Engineer: The target is Enterocin A Immunity, from Clostridium: MNKKYYDLINELQKILDDPKVKSDKELAHILTSYKDKLENGGEYKLVCTKLTNAIATYVRHNHFKAPESVLKLYNHLANVESQYRGLFSFITWF

The starting minibinder is: MSPEKRAELAREVSNIITWIKIIIDLLFNIYVEVVSEIYANPGGEDQAELIEIRDELKAAIQNLEDLEKSAEKILKKLQ

Analyst: All the structures and binding effects here are computed predictions, not laboratory measurements.

Engineer: What does Val35Ser/Ile61Val do to the starting binder?

Analyst: It is predicted to be damaging, so the start remains our baseline. Originally, binder Ile61 rests against target Phe64, and Val35 grazes target Leu71. The mutant has no reliable bound structure. Both swaps remove nonpolar surface, a plausible cost, though their effects cannot be separated.

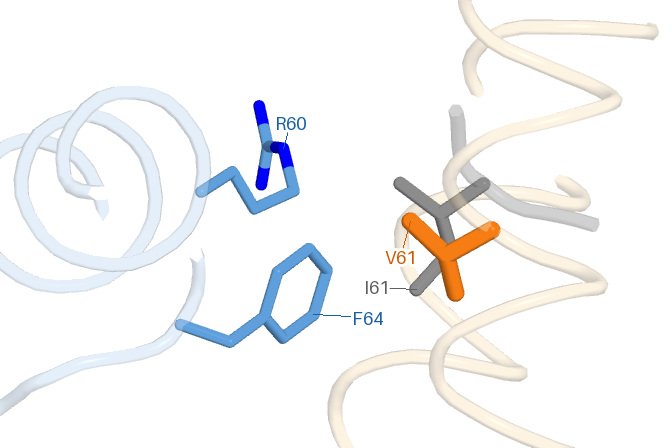
Ile61Val is shown with the old side chain in gray, the new one in orange, and target Arg60 and Phe64 in blue. These views use one predicted model apiece and draw its polar contacts as dashes; a bond that most other predictions lack is treated as absent in the text.

Engineer: How about Ile24Tyr/Glu33Thr?

Analyst: That pair is computed to be strongly unfavorable. In the baseline, Ile24 lies against target Arg60, while Glu33 only brushes target Asn75 and Asn79. The mutant cannot be placed with confidence. A tyrosine ring may be too bulky beside Arg60, and threonine is a poorer helix former than glutamate.

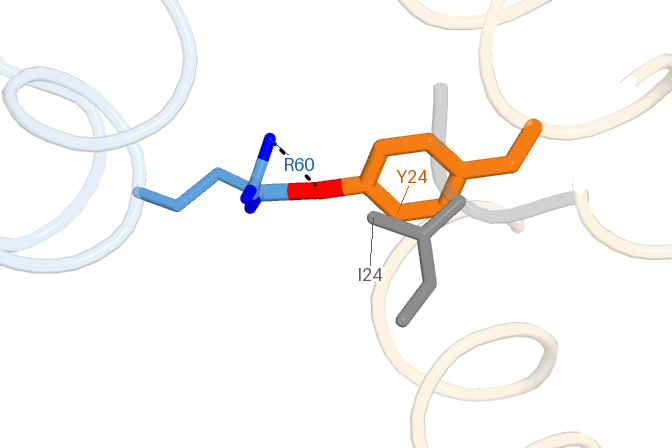
Ile24Tyr is shown beside target Arg60.

Engineer: And Tyr39Leu/Gln62Phe/Glu65Leu?

Analyst: This mutant is predicted to be severely damaging, and no dependable complex emerges. Beforehand, binder Tyr39 meets target Glu68, Gln62 meets target Phe64, and Glu65 forms a salt bridge with target Arg60. Leucine cannot keep that charge pairing, which makes Glu65Leu a suspect, but the other swaps could contribute.

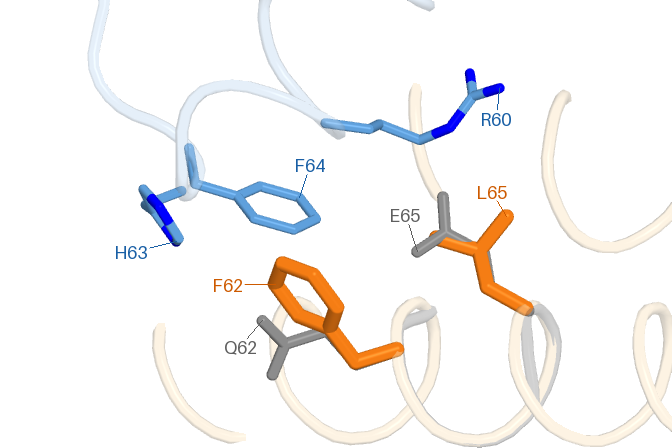
Gln62Phe/Glu65Leu is overlaid on the baseline pose, with target Arg60, His63 and Phe64.

Engineer: What happens with Glu33Asp/Ser36Gln?

Analyst: It is predicted to be tolerated, without a gain, so the baseline stands. Both original side chains only skim the target. Now Asp33 hydrogen-bonds to target Asn75, and Gln36 lies against target Leu71 and Lys72. The contacts do not explain why this brings no benefit.

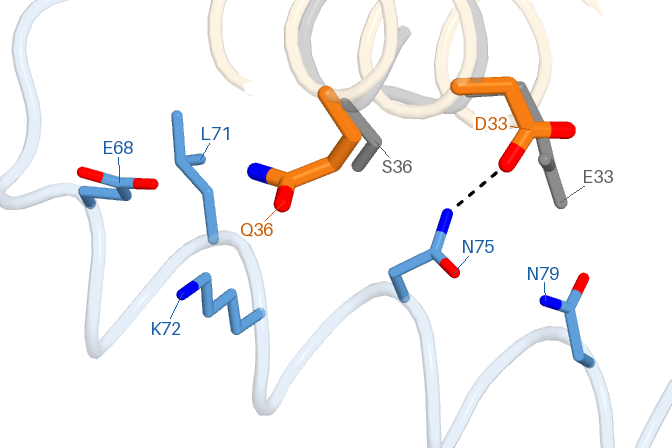
Glu33Asp/Ser36Gln appears with target Glu68, Leu71, Lys72, Asn75 and Asn79.

Engineer: How does Val32Tyr/Glu33Gln fare?

Analyst: It is computed to be highly unfavorable. Binder Val32 normally nestles among target Leu71, Tyr74 and Asn75, whereas Glu33 is peripheral. The mutant's binding position is uncertain, but a reasonable inference is that tyrosine overfills a space suited to valine.

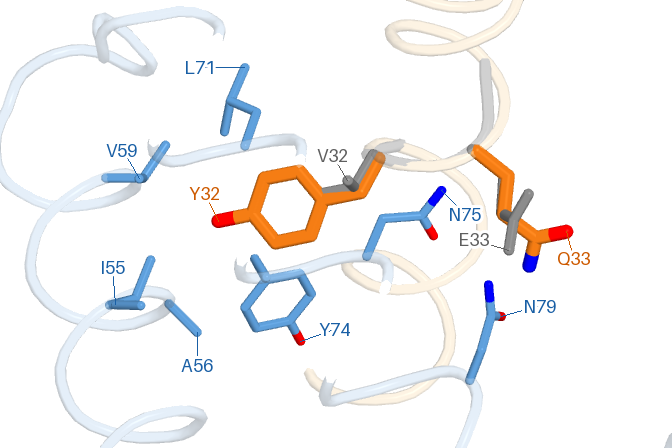
Val32Tyr/Glu33Gln is superimposed on the baseline pose, with target Ile55, Ala56, Val59, Leu71, Tyr74, Asn75 and Asn79.

Engineer: What about Asp25Arg/Tyr31Trp?

Analyst: This pair is predicted to be advantageous and becomes the baseline. Binder Asp25 hardly reaches target Arg60, but the longer Arg25 hydrogen-bonds to target Asn53 and Tyr74. Where Tyr31 leans on target Phe64, tryptophan's broader ring also covers target Val59 and Leu71. Elsewhere, binder Trp19 picks up target Phe94. The added hydrogen bonding and the wider hydrophobic coverage could each be helping.

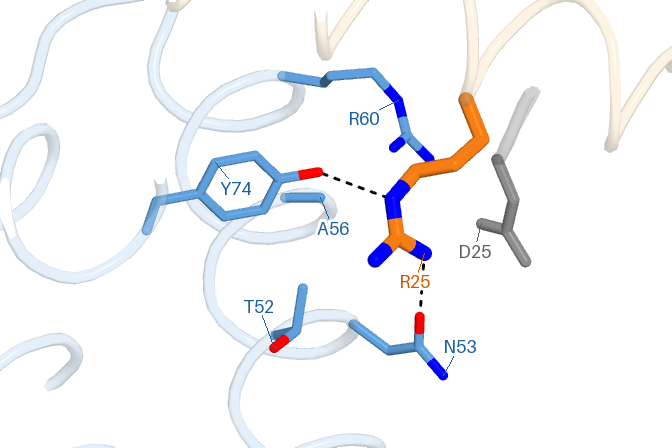
Asp25Arg is shown with target Thr52, Asn53, Ala56, Arg60 and Tyr74.

Engineer: What does Phe28Ser/Ser36Tyr do from there?

Analyst: It is predicted to be very damaging, with no trustworthy bound arrangement. Binder Phe28 sits at the center of the site, among target Ala56, Val59, Arg60, Phe64 and Tyr74, and a small polar serine probably leaves that space empty. Ser36 just brushes target Asn75, so a tyrosine there might also introduce crowding.

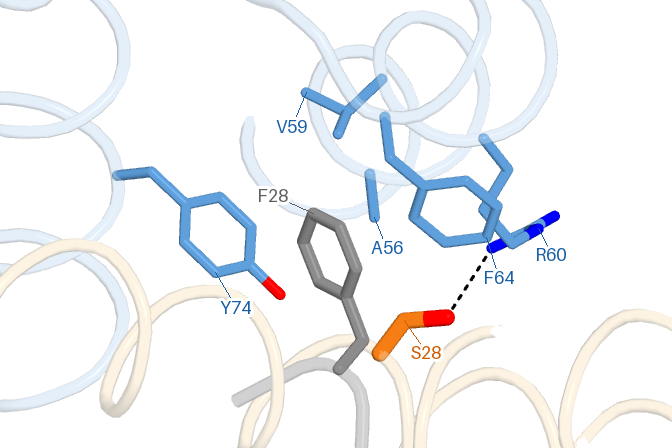
Phe28Ser is shown among target Ala56, Val59, Arg60, Phe64 and Tyr74.

Engineer: And Glu12Arg/Ser36Thr?

Analyst: The combination is computed to be favorable, and both swaps carry forward. In place of serine's glancing contact, Thr36 hydrogen-bonds to target Asn75 and presses against target Leu71, as suits a side chain with both a hydroxyl and a methyl group. Binder position 12 has no persistent target contact before or after. Threonine offers the more visible explanation, though the charge reversal may matter too.

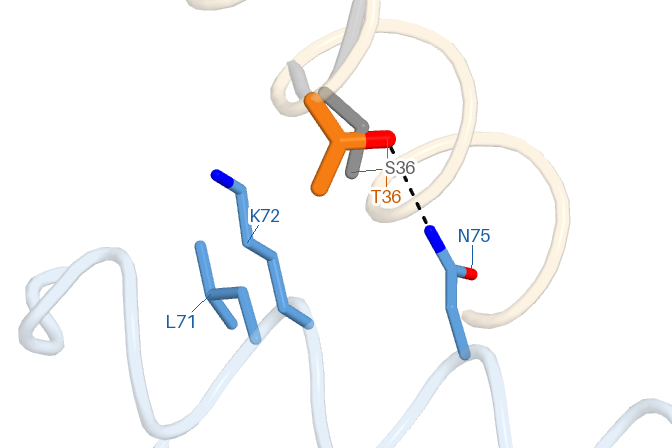
Ser36Thr appears beside target Leu71, Lys72 and Asn75.

Engineer: How does Phe28Met/Asn29Asp compare?

Analyst: It is computed to be roughly neutral, leaving the baseline unchanged. Met28 keeps target Ala56, Val59 and Arg60 but gives up Phe64 and Tyr74. Asp29, like the asparagine, touches and hydrogen-bonds to target Tyr74. Binder Arg25 also gains contact with target Thr52, and Ile61 with target Arg60. Flexible, nonpolar methionine may fill enough of the central space, perhaps with those additions compensating.

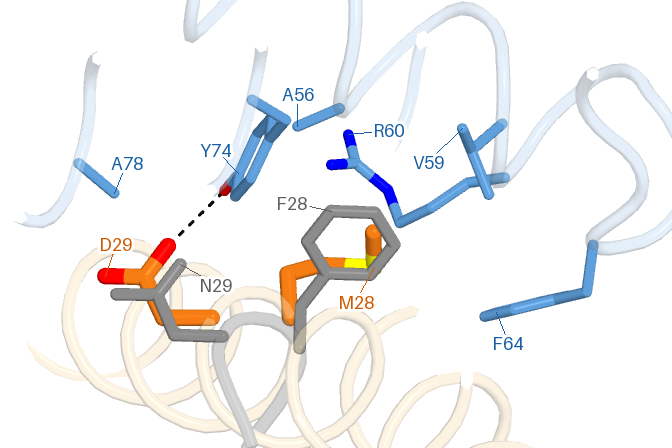
Phe28Met/Asn29Asp is drawn with target Ala56, Val59, Arg60, Phe64, Tyr74 and Ala78.

Engineer: What comes of Glu33Arg/Thr36Leu/Tyr39Leu?

Analyst: Together they are predicted to be advantageous, and this mutant becomes the baseline. Glu33 only skims target Asn75, whereas Arg33 reaches target Asn79 with a hydrogen bond. Leu36 loses threonine's hydrogen bond but spreads across target Leu71, Lys72 and Asn75. Leu39 meets target Glu68 as the tyrosine does. Longer reach at 33 and broader packing at 36 are plausible reasons, though neither is isolated.

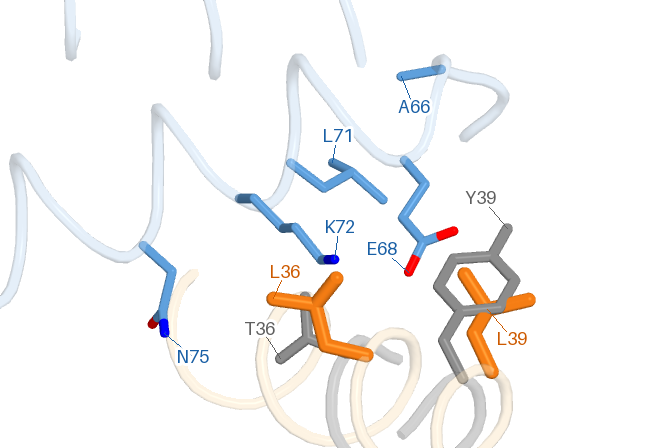
Thr36Leu/Tyr39Leu is shown with target Ala66, Glu68, Leu71, Lys72 and Asn75.

Engineer: What about Arg25Phe/Val32Met/Arg33His?

Analyst: That set is computed to be strongly unfavorable. Phe25 cannot make arginine's hydrogen bonds to target Asn53 and Tyr74, and touches target Leu87 instead. His33 loses the bond to target Asn79 and scarcely reaches Asn75. Met32 keeps target Tyr74 but loses Leu71. Binder Trp31 also parts from target Leu71, and Leu36 from target Lys72, although Trp19 gains target Phe94. This suggests that lost polar anchors and disturbed packing both play a part.

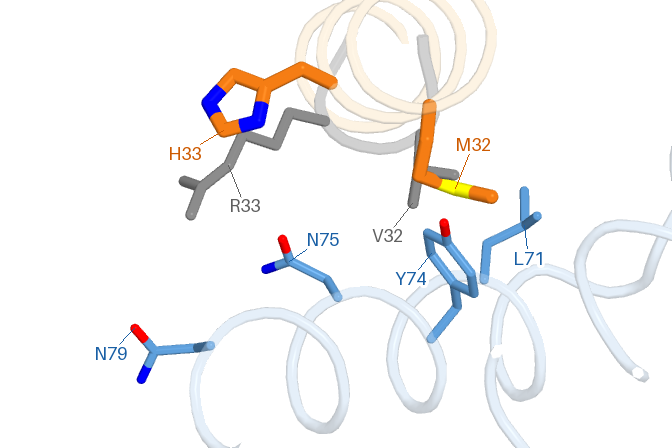
Val32Met/Arg33His appears with target Leu71, Tyr74, Asn75 and Asn79.

Engineer: And Phe28Trp/Asn29Tyr?

Analyst: These swaps are predicted to be severely damaging. Trp28 retains all of phenylalanine's partners and adds a hydrogen bond to target Tyr74. Tyr29 lies against target Tyr74 and Ala78, but lacks asparagine's hydrogen bond. Nearby, binder Ile24 loses target Arg60, and Arg25 loses its bond to target Asn53. The larger rings may keep their own contacts while pushing their neighbors out of position.

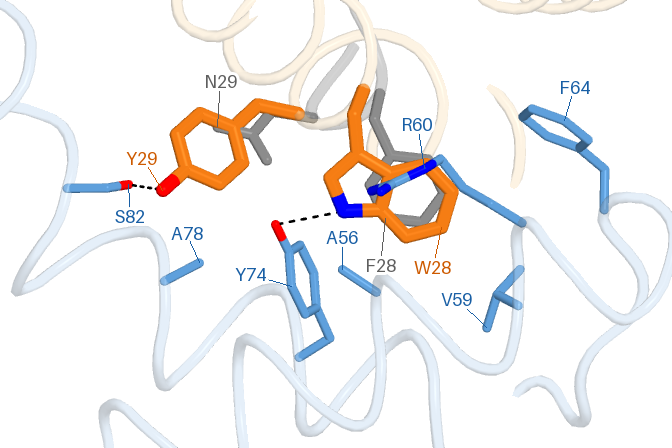
Phe28Trp/Asn29Tyr is shown among target Ala56, Val59, Arg60, Phe64, Tyr74, Ala78 and Ser82.

Engineer: How does Leu26Ile/Lys58Arg fare?

Analyst: It is predicted to be tolerated, about level with the baseline, and is not kept. Neither side chain at binder position 26 steadily engages the target. Arg58 rests on target Phe64 as lysine does, presumably because both offer a long aliphatic stem. Binder Arg33 adds a hydrogen bond to target Asn75 without evident benefit.

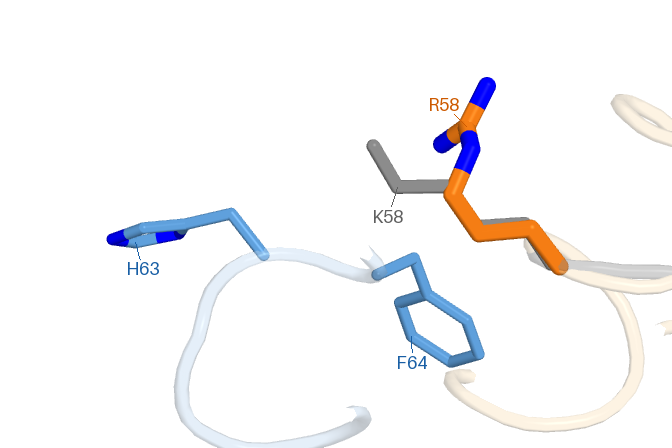
Lys58Arg is drawn beside target His63 and Phe64.

Engineer: What happens with Ile24Tyr/Val32Trp/Lys58Trp?

Analyst: The result is computed to be highly unfavorable, and the bound geometry is unreliable. In the baseline, Ile24 contacts target Arg60, Val32 contacts target Leu71 and Tyr74, and Lys58 contacts target Phe64. Crowding would fit the other mutants that enlarge position 24 or 32, though each of those also carries other swaps.

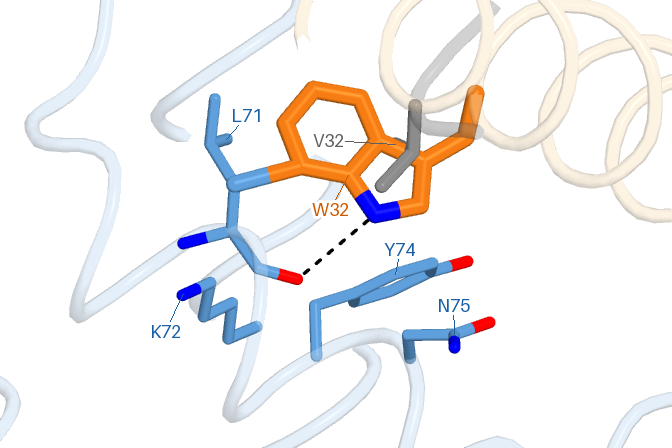
Val32Trp appears with target Leu71, Lys72, Tyr74 and Asn75.

Engineer: How about Leu36Asn/Lys58Gln?

Analyst: This one is predicted to be damaging. Asn36 keeps target Leu71 but loses leucine's contacts with Lys72 and Asn75. Gln58 still lies against target Phe64, and binder Trp19 gains target Ile91 and Phe94. Reduced packing from a polar side chain at 36 seems the likelier cause, although removing the charge at 58 could contribute.

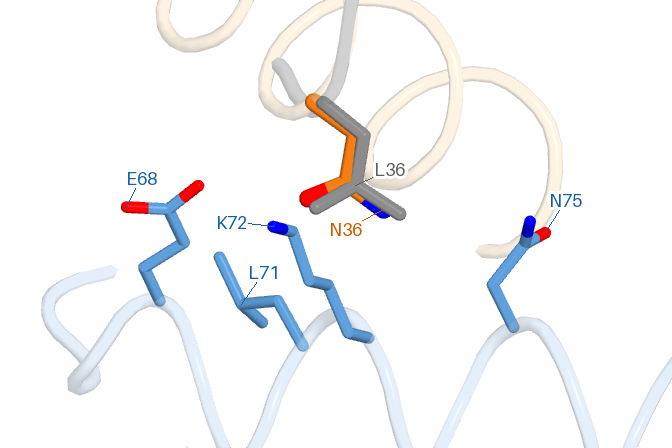
Leu36Asn is shown with target Glu68, Leu71, Lys72 and Asn75.

Engineer: And Ile22Gly/Leu39Tyr?

Analyst: The pair is computed to be about neutral, so the baseline holds. Binder position 22 makes no lasting target contact either way, Tyr39 meets target Glu68 just as leucine does, and Arg33 adds a hydrogen bond to target Asn75. This suggests that Tyr39Leu matters little in the earlier mutants containing it.

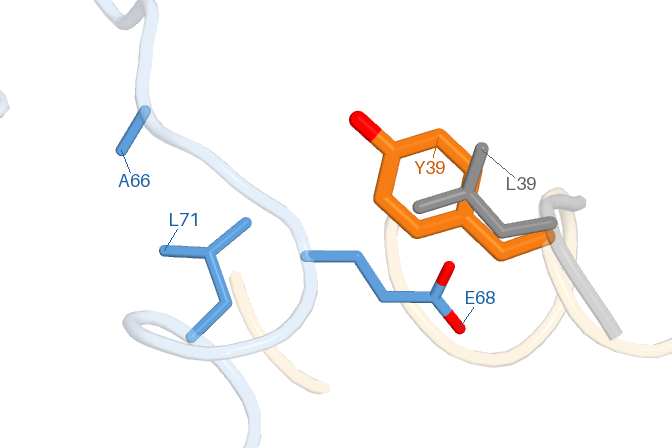
Leu39Tyr is drawn with target Ala66, Glu68 and Leu71.

Engineer: Which design comes out best overall?

Analyst: The one carrying Glu12Arg/Asp25Arg/Tyr31Trp/Glu33Arg/Ser36Leu/Tyr39Leu. It is computed to be far more favorable than the start, with a confidently predicted interface. Its sequence is: MSPEKRAELARRVSNIITWIKIIIRLLFNIWVRVVLEILANPGGEDQAELIEIRDELKAAIQNLEDLEKSAEKILKKLQ

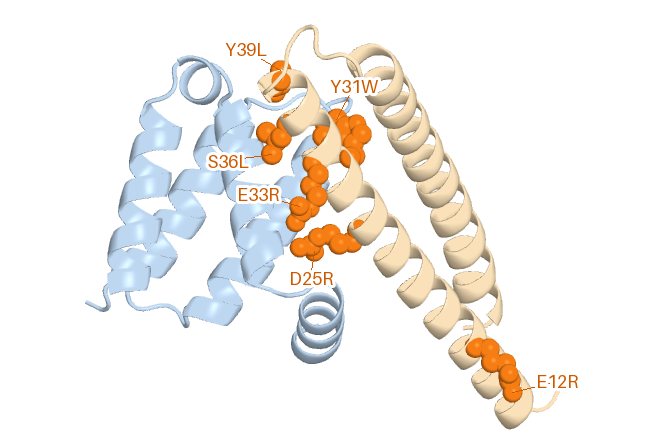
The whole final complex shows the target in pale blue and the binder in pale orange, with side chains that differ from the start as orange spheres.

Engineer: So what does this target want from a binder?

Analyst: The predictions favor a hydrophobic stripe along the binder's first helix. Phe28 fills the center, with methionine tolerated alongside Asp29. Trp31 spans target Val59, Phe64 and Leu71, compact Val32 fits against target Leu71 and Tyr74, and Val35 adjoins that same leucine. Leu36 covers target Leu71, Lys72 and Asn75, while position 39 accepts leucine or tyrosine.

Around the stripe, they favor long hydrogen-bond donors: Arg25 for target Asn53 and Tyr74, and Arg33 for target Asn79. A small polar residue at 29 also bonds to target Tyr74. Binder Ile24 and Glu65 hold target Arg60 through packing and a salt bridge, and Lys58, Ile61 and Gln62 on the second helix gather around target Phe64.

Because the swaps come in groups, individual preferences remain inferences. The predictions argue against extra bulk at 24 or 32, large rings at 28 and 29 together, and small polar residues in the stripe at 28, 35 or 36. They also disfavor giving up the polar contacts at 25 and 65 for hydrophobic side chains.